The target was a GIY-YIG nuclease family protein from the Terrabacteria group, possibly a single domain of it.

Target sequence: MDQDLHGLEATNKVDWVALAHGGGYLKVGIAQTLEWDGSDRTLGLLQAKWSTCLAFAAGGELRKLYPDHAALPWKIVLSCQSEPDERTKEFVRRAAETTRQEGGDFIIERQWEAG

Starting nanobody, numbered sequentially along the chain: QVQLQESGGGLVQAGGSLRLSCAASGSSFIIDYMGWYRQAPGKQRELVAHSRRDGSTKYADSVKGRFTISRDNAKNTVYLQMNSLKPEDTAVYYCNAILRARFVDGLIYWGQGTQVTVSS

This is the structural model for those sequences.
């Protein structure tokens, strides 16, 4: 993707929103274009970014921006350019449980596998 | 909410030309990023060209010199002039727009696509 999206450093913003291919849900995207280092700093940024995306999606702002699709489910999507480390995968797994309690889901998309 | 409407696709012989149009509605301001992607059966969607409000453009290497993107900012409309068409250009062409909002850096919108078929 050839866009100037922020990323984990911009923890107070959602990077992107799109309708999923096939039209079945809205994606609330987190862009990670750098290599995963498994550090406490990177995980802290991911946690903060995920919290922002969750509040945005569950709190009603998403439906305000996509009113024609307000009845669709939503998912937070960690969009990766490289394979995440195990600490990151474990974080996503646990955060997905919380996200599902709020009515959504949290998944990893690997951009080198996107079709 | 923005809606994108493509037009101009069709069947054309190799060496021929087509002009695609994509009009955006639902925005009262000029959209910065508008562009074209294409997807052939069994392949990933790929960038063809994009244009920004300031006039800057980008092209895929495979279309440079043959395709020209242009825009009419007052109409939030983007055009793709496709010359010297090859069978390899056969694909569904999708219009794309990206907007910014208060809490979101990229609200991404896609058109429904228009088929371009280039016969040999």

All structures and binding outcomes described here were predicted computationally rather than measured.

The first mutant, Asp105Gly, was predicted to bind far more weakly than the starting design, which served as the initial baseline. In the binder's CDR3 loop, Asp105 had formed a salt bridge with target Lys13 and had both packed against and hydrogen-bonded to His6, although it lay near the like-charged Asp15. Glycine kept only the main-chain hydrogen bond to target Val14. The pose shifted, and binder Val104 lost contact with target Val17. Removing the side chain probably both cost these interactions and made the loop more flexible.

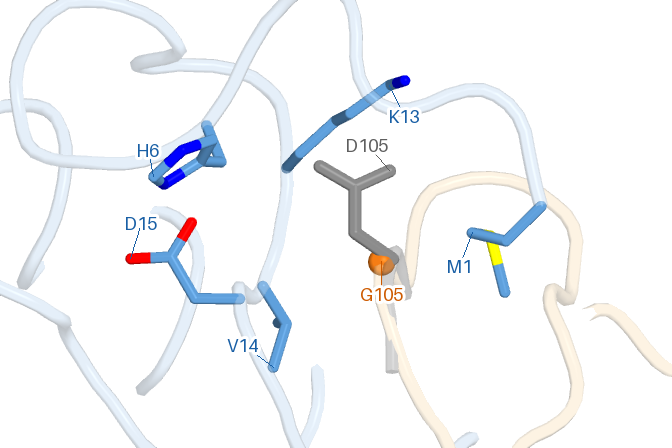
Asp105Gly near target His6, Lys13, Val14 and Asp15, with the old side chain in gray, the new one in orange and target residues in blue. The close-ups each come from a single predicted structure, whose polar contacts are dashed; the text goes by what most predictions agree on, which may be fewer bonds.

Set against the baseline, Arg52Tyr + Asp105Asn was the weaker predicted binder. Arg52, in CDR2, had only grazed target Asp2 and Asp4, and tyrosine found no lasting contact. Asn105 gave up the interactions with target His6 and Lys13, instead hydrogen-bonding to the backbone of Leu5 and resting against Asp15, while the main-chain bond to Val14 survived. Since the swaps came together, the decline could not be assigned to either.

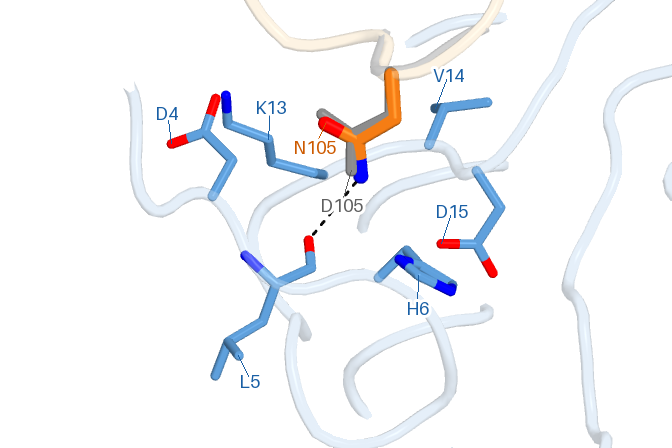
Asp105Asn with target Leu5, His6, Lys13, Val14 and Asp15.

With Gly106Val, modelled engagement of the target fell sharply. The backbone of Gly106 in CDR3 had hydrogen-bonded to that of target Asp15 and Val17, pairing with a target strand as in a β-sheet. The mutant could not be placed reliably on the target. Valine branches immediately beside the main chain, and bulk so close to the backbone may have disturbed this pairing.

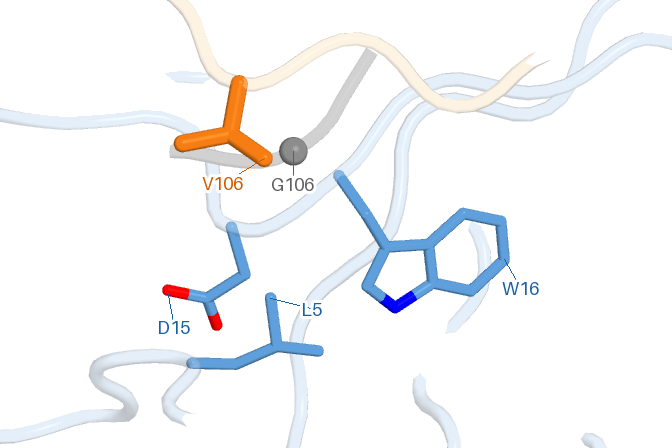
Gly106Val laid onto the earlier design's pose, beside target Leu5, Asp15 and Trp16.

Val104Ala was likely to bind much more loosely than the baseline. This CDR3 valine had sat among target Val14, Trp16, Val17 and the helix residue Phe56, and with alanine no dependable complex emerged. A lone methyl group presumably filled too little of this hydrophobic site, suggesting that Val104 was an anchor.

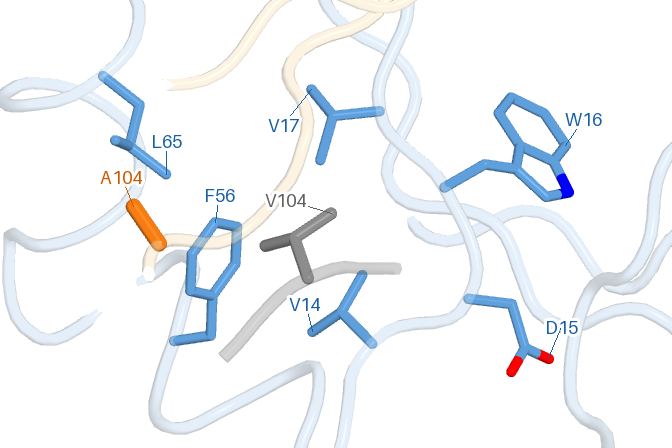
Val104Ala superimposed on the earlier pose, among target Val14, Trp16, Val17 and Phe56.

The predicted consequence of Ala101Phe for complex formation was a large loss. Ala101, earlier in CDR3, had rested against Leu65 on a target helix, and the mutant had no well-defined binding mode. Although phenylalanine is chemically a good partner for leucine, there may have been no room for a ring where a methyl group already reached the target.

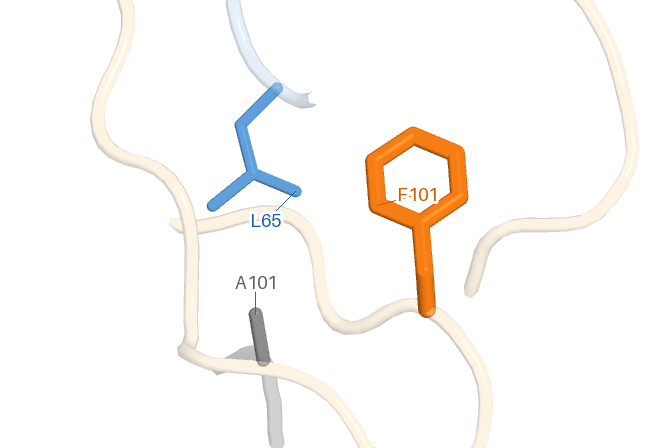
Ala101Phe laid onto the earlier pose, next to target Leu65.

Arg52Tyr + Gly106Ser + Ile108Pro amounted to a probable severe impairment, and its placement on the target was uncertain. Besides altering the marginal Arg52 and the strand-pairing Gly106, it removed a CDR3 isoleucine that had packed against target Trp16 and Ala18 and shared a main-chain hydrogen bond with Val17. Proline has no amide hydrogen and fits poorly within a paired strand. That made it a plausible cause, although its effect was not isolated.

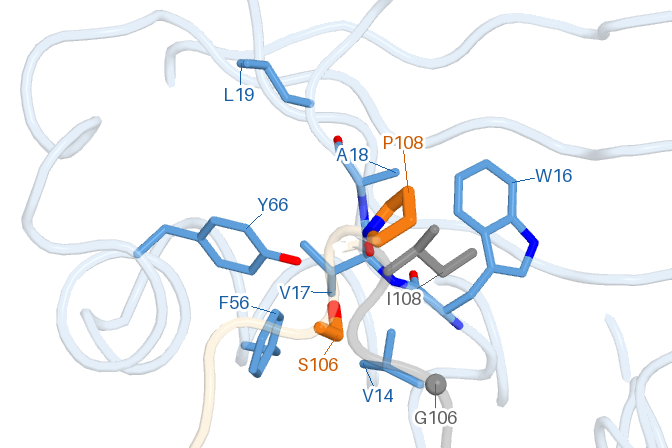
Ile108Pro and Gly106Ser superimposed on the earlier pose, with target Trp16, Val17, Ala18 and Tyr66.

In the Val104Ile + Gly106His mutant, predicted binding was greatly diminished, and no trustworthy pose was found. Isoleucine added a carbon at the site formed by target Val14, Trp16, Val17 and Phe56, while histidine placed a ring where the binder's backbone had met Asp15 and Val17. Either could have crowded the interface.

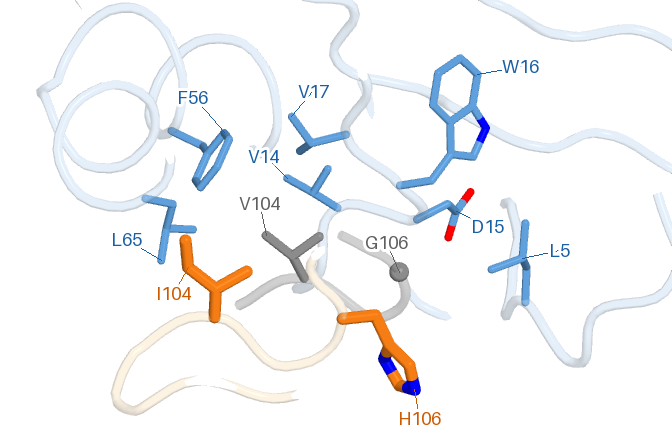
Val104Ile and Gly106His laid onto the earlier pose, near target Val14, Asp15, Trp16, Val17 and Phe56.

Compared with the baseline, Gly106Phe + Tyr109Met was expected to bind far less well. It introduced another ring at the strand-pairing position and replaced the CDR3 tyrosine that had lain against target Tyr66. With no reliable complex to inspect, crowding at 106 and lost aromatic packing at 109 both remained possible explanations. The starting design was still the baseline.

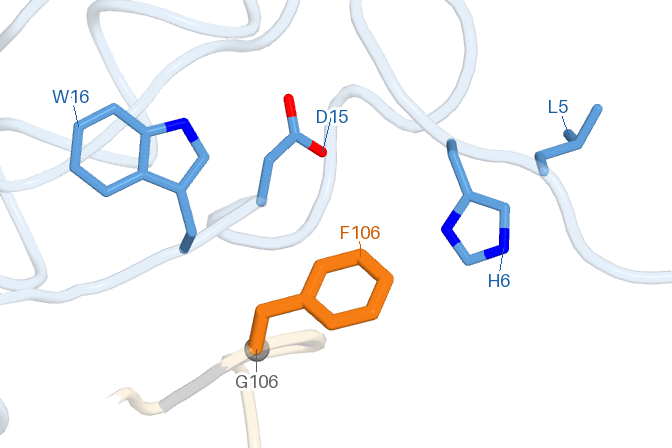
Gly106Phe with target Leu5, His6, Asp15 and Trp16.

Engagement of the target likely strengthened with Arg100Lys + Asp105Asn + Leu107Val, and this CDR3 mutant became the baseline. Arg100 had only brushed target Asp4, and lysine made no persistent contact. Asn105 again traded the interactions with target His6 and Lys13 for a hydrogen bond to the Leu5 backbone, keeping its bond to Val14. Val107 touched target Val17, Leu65 and Tyr66, as leucine had. Nearby, binder Phe103 gained packing against target Phe56 and Glu61, and binder Tyr109 gained a hydrogen bond to the backbone of target Leu65, a residue that Ala101 no longer touched.

A neutral amide at 105 would avoid repulsion from target Asp15, and the shorter valine, which favors extended backbones, may have let the loop settle differently. Neither could be credited alone, particularly as Asp105Asn had also been part of a less favorable mutant.

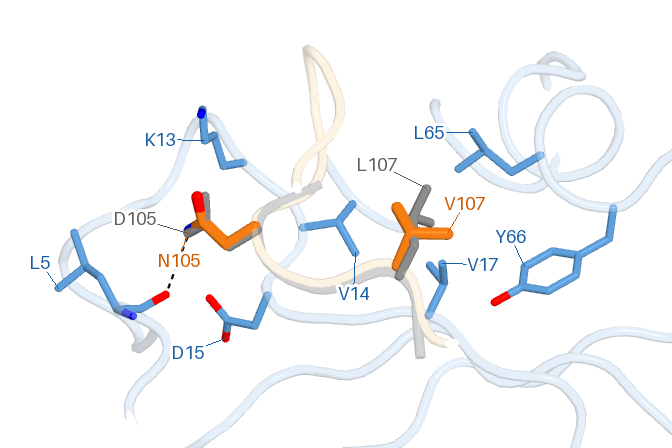
Asp105Asn and Leu107Val with target Leu5, Val14, Asp15, Val17, Leu65 and Tyr66.

Tyr109Met was predicted to be a looser binder than the new baseline. Methionine still packed against target Tyr66 but lost the hydrogen bond to the Leu65 backbone. Framework Arg45 also lost its hydrogen bond to target His21, and a new salt bridge between binder Lys100 and target Asp4 evidently did not compensate. Tyrosine's combination of a flat ring and a hydroxyl group seemed to suit this spot better than a flexible nonpolar chain.

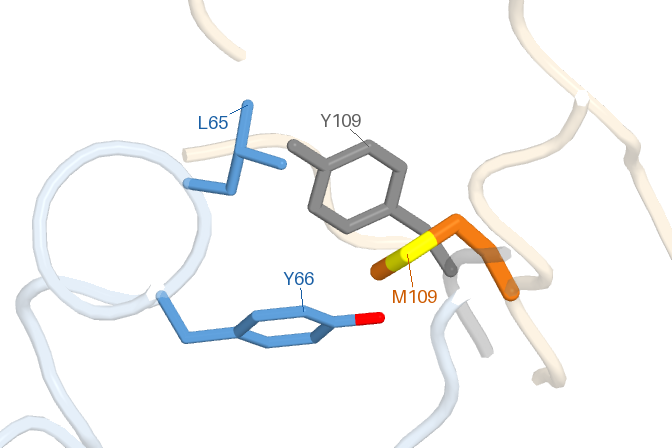
Tyr109Met beside target Leu65 and Tyr66.

His50Ile + Arg52Leu + Gly106Leu made no appreciable difference to predicted complex formation, and the baseline was retained. Neither CDR2 position held a stable target contact before or after. Leu106 preserved the main-chain bonds to target Asp15 and Val17 and added packing against Trp16. Binder Asn105 came to rest on target Asp15, while Val107 lost touch with Tyr66. In this background, therefore, position 106 could accept a sizeable side chain, perhaps because leucine branches farther from the backbone than valine does.

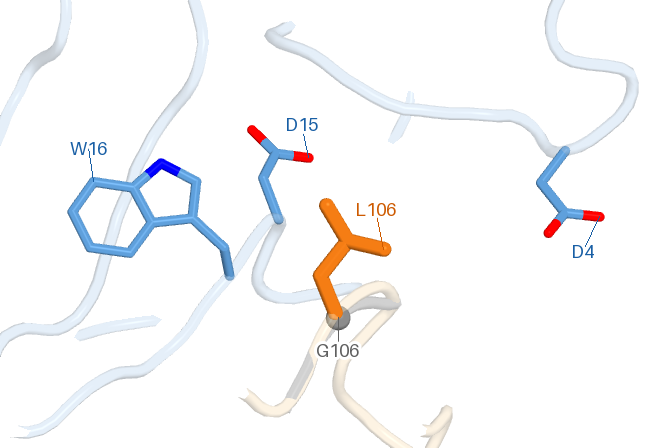
Gly106Leu with target Asp4, Asp15 and Trp16.

Phe103Trp was probably neutral for binding and was not carried forward. At this CDR3 position, tryptophan retained the main-chain bond to target Val14 and the packing against Phe56, but not the contact with Glu61. Either aromatic side chain appeared adequate, and the larger ring system brought no evident benefit.

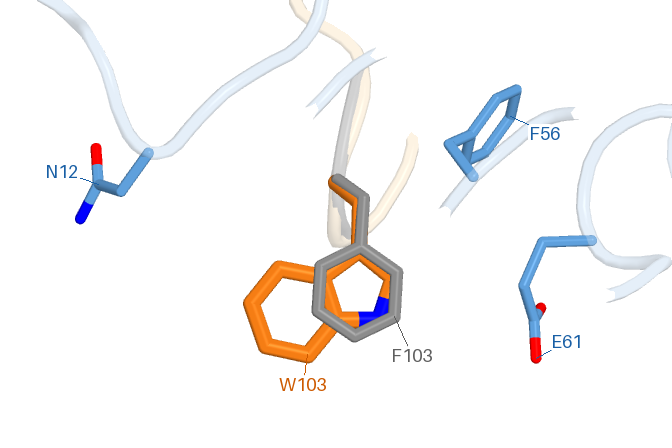
Phe103Trp near target Asn12, Phe56 and Glu61.

For the Val104Ile + Tyr109Arg mutant, computed binding dropped steeply and no convincing pose remained. Arginine put a flexible, charged side chain where tyrosine had engaged target Leu65 and Tyr66, and isoleucine again enlarged the residue facing Val14, Trp16, Val17 and Phe56. Together with the alanine result, this hinted at a site closely fitted to valine, but Val104Ile was never tested alone.

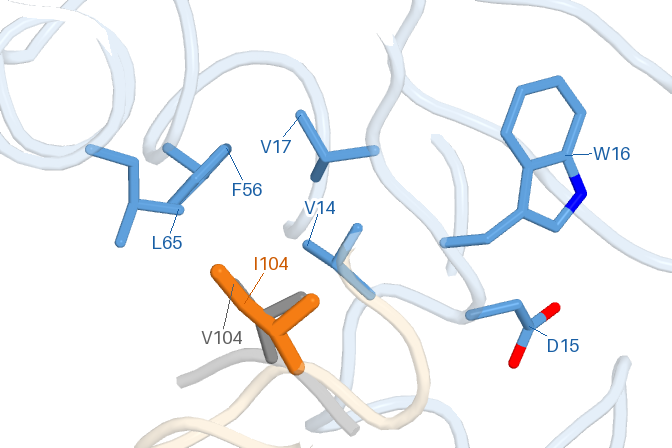
Val104Ile among target Val14, Trp16, Val17 and Phe56.

Gly106Gln was predicted to bind more tightly than the baseline and took its place. Glutamine kept the main-chain bonds to target Asp15 and Val17 and laid its side chain against Trp16. Binder Asn105 gained packing on target Asp15, while Phe103 lost its contact with Glu61. Being unbranched near the backbone, glutamine could plausibly cover the tryptophan without upsetting the strand pairing, and it would be less flexible in the main chain than glycine. Leucine had made the same contacts without a net gain, albeit alongside other swaps, so the contacts did not fully explain the advantage.

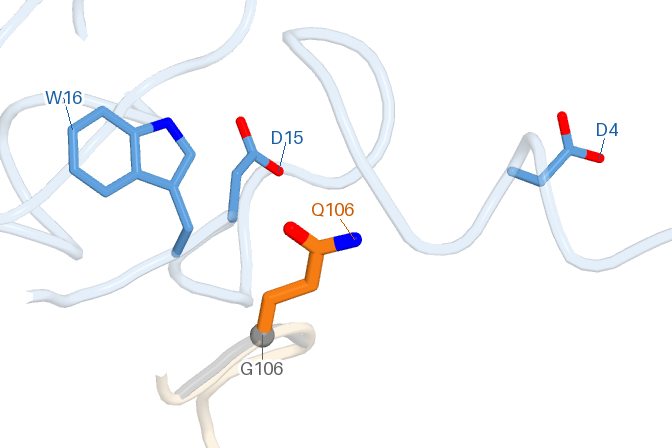
Gly106Gln with target Asp4, Asp15 and Trp16.

With Tyr109Ile, engagement of the target likely weakened. Like methionine, isoleucine stayed against target Tyr66 but lost the hydrogen bond to the Leu65 backbone. Binder Ala101 regained contact with target Leu65 and Asn105 formed a hydrogen bond to Lys13, apparently without making up the deficit. Hydrophobic packing alone again seemed insufficient at 109.

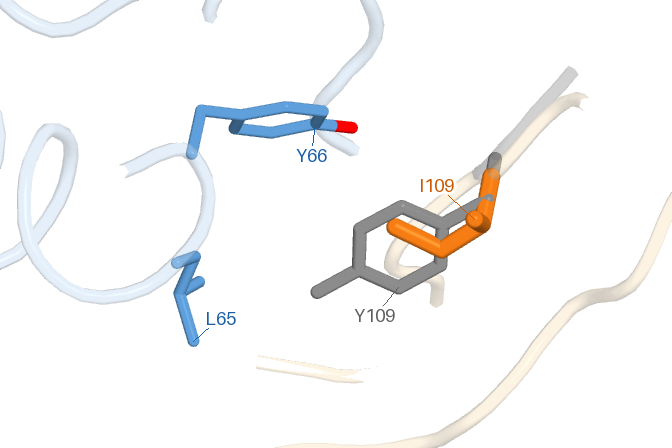
Tyr109Ile beside target Leu65 and Tyr66.

Gln106Phe + Val107Tyr was modelled as a far looser binder than the baseline and could not be docked with any certainty. Gln106 had lain against target Trp16, and Val107 against Val17 and Leu65. Adjacent aromatic rings may have been too bulky for a segment whose backbone had to approach the target so closely, though their separate effects were unresolved.

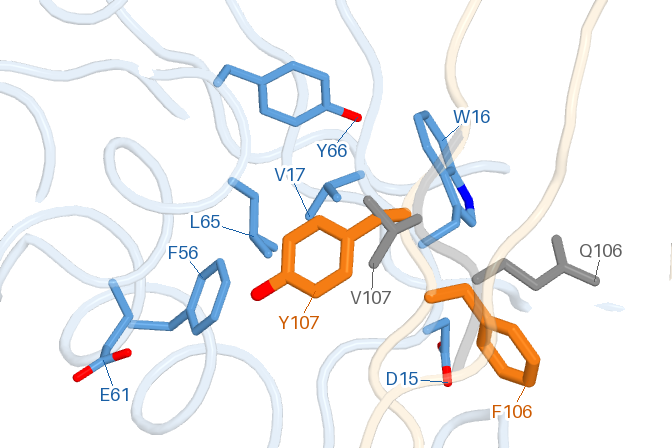
Gln106Phe and Val107Tyr laid onto the earlier pose, with target Asp15, Trp16, Val17, Leu65 and Tyr66.

For Asn105Ile + Tyr109Met, the predicted result was a loss in binding. Ile105 packed against target His6, Lys13 and Asp15 and kept the main-chain bond to Val14, but lacked asparagine's hydrogen bond to the Leu5 backbone. Met109 again touched target Tyr66 without bonding to Leu65. Binder Arg45 lost its hydrogen bond to target His21, while Ala101 regained contact with Leu65. Because Tyr109Met had already been unfavorable by itself, the cost of placing isoleucine in these polar surroundings remained unclear.

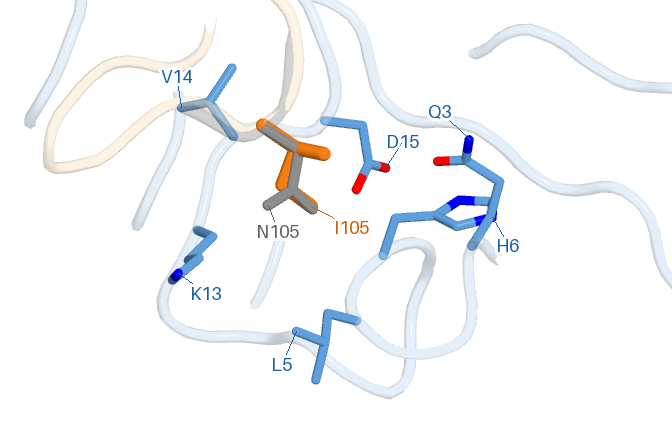
Asn105Ile near target Leu5, His6, Lys13, Val14 and Asp15.

Tyr33Ile + Lys58Asn was a probable improvement in binding and was adopted. Neither position, in CDR1 and CDR2 respectively, made sustained contact with the target before or after. Elsewhere, framework Gln44 gained packing against target Ala114, and binder Asn105 gained a hydrogen bond to Lys13. Any benefit was presumably indirect, and the contacts did not reveal how it arose or from which swap.

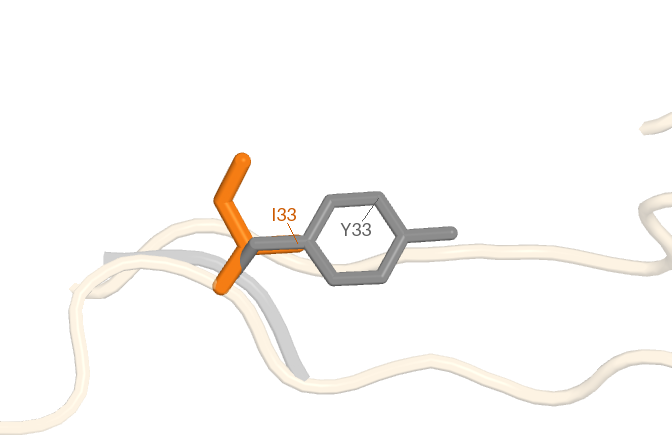
Tyr33Ile, with no target residue close enough to be drawn.

This last mutant was the best design overall, with a confidently modelled interface and far better predicted binding than the starting nanobody. It carried Tyr33Ile + Lys58Asn + Arg100Lys + Asp105Asn + Gly106Gln + Leu107Val.

Final sequence: QVQLQESGGGLVQAGGSLRLSCAASGSSFIIDIMGWYRQAPGKQRELVAHSRRDGSTNYADSVKGRFTISRDNAKNTVYLQMNSLKPEDTAVYYCNAILKARFVNQVIYWGQGTQVTVSS

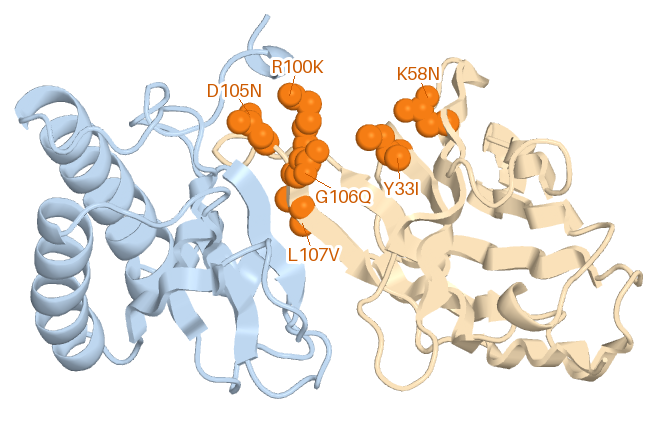
The whole final complex, with the target in pale blue, the binder in pale orange and side chains that differ from the start as orange spheres.

Taken together, the predictions favored a binder whose CDR3, from 103 to 108, paired backbone to backbone with target Val14, Asp15 and Val17. Along that segment they favored valine at 104, in the hydrophobic site formed by target Val14, Trp16, Val17 and Phe56, and a compact aliphatic residue at 107 against Val17, Leu65 and Tyr66. Glutamine at 106 and isoleucine at 108 covered target Trp16, while tyrosine at 109 combined packing on Tyr66 with a hydrogen bond to the Leu65 backbone. Position 105 appeared suited to a polar side chain able to bond with target Leu5 or His6 and with Lys13, and position 103 accepted either phenylalanine or tryptophan. At the margins, framework Gln1 met target Pro67, Gln44 met Glu113 and Ala114, and Arg45 and Trp110 met His21.

The predictions disfavored shrinking binder Val104, glycine at 105, valine at 106, phenylalanine at 101, and methionine or isoleucine in place of Tyr109. Isoleucine at 104, rings at 106 or 107 and proline at 108 also appeared best avoided, although the evidence against them came only from combined swaps.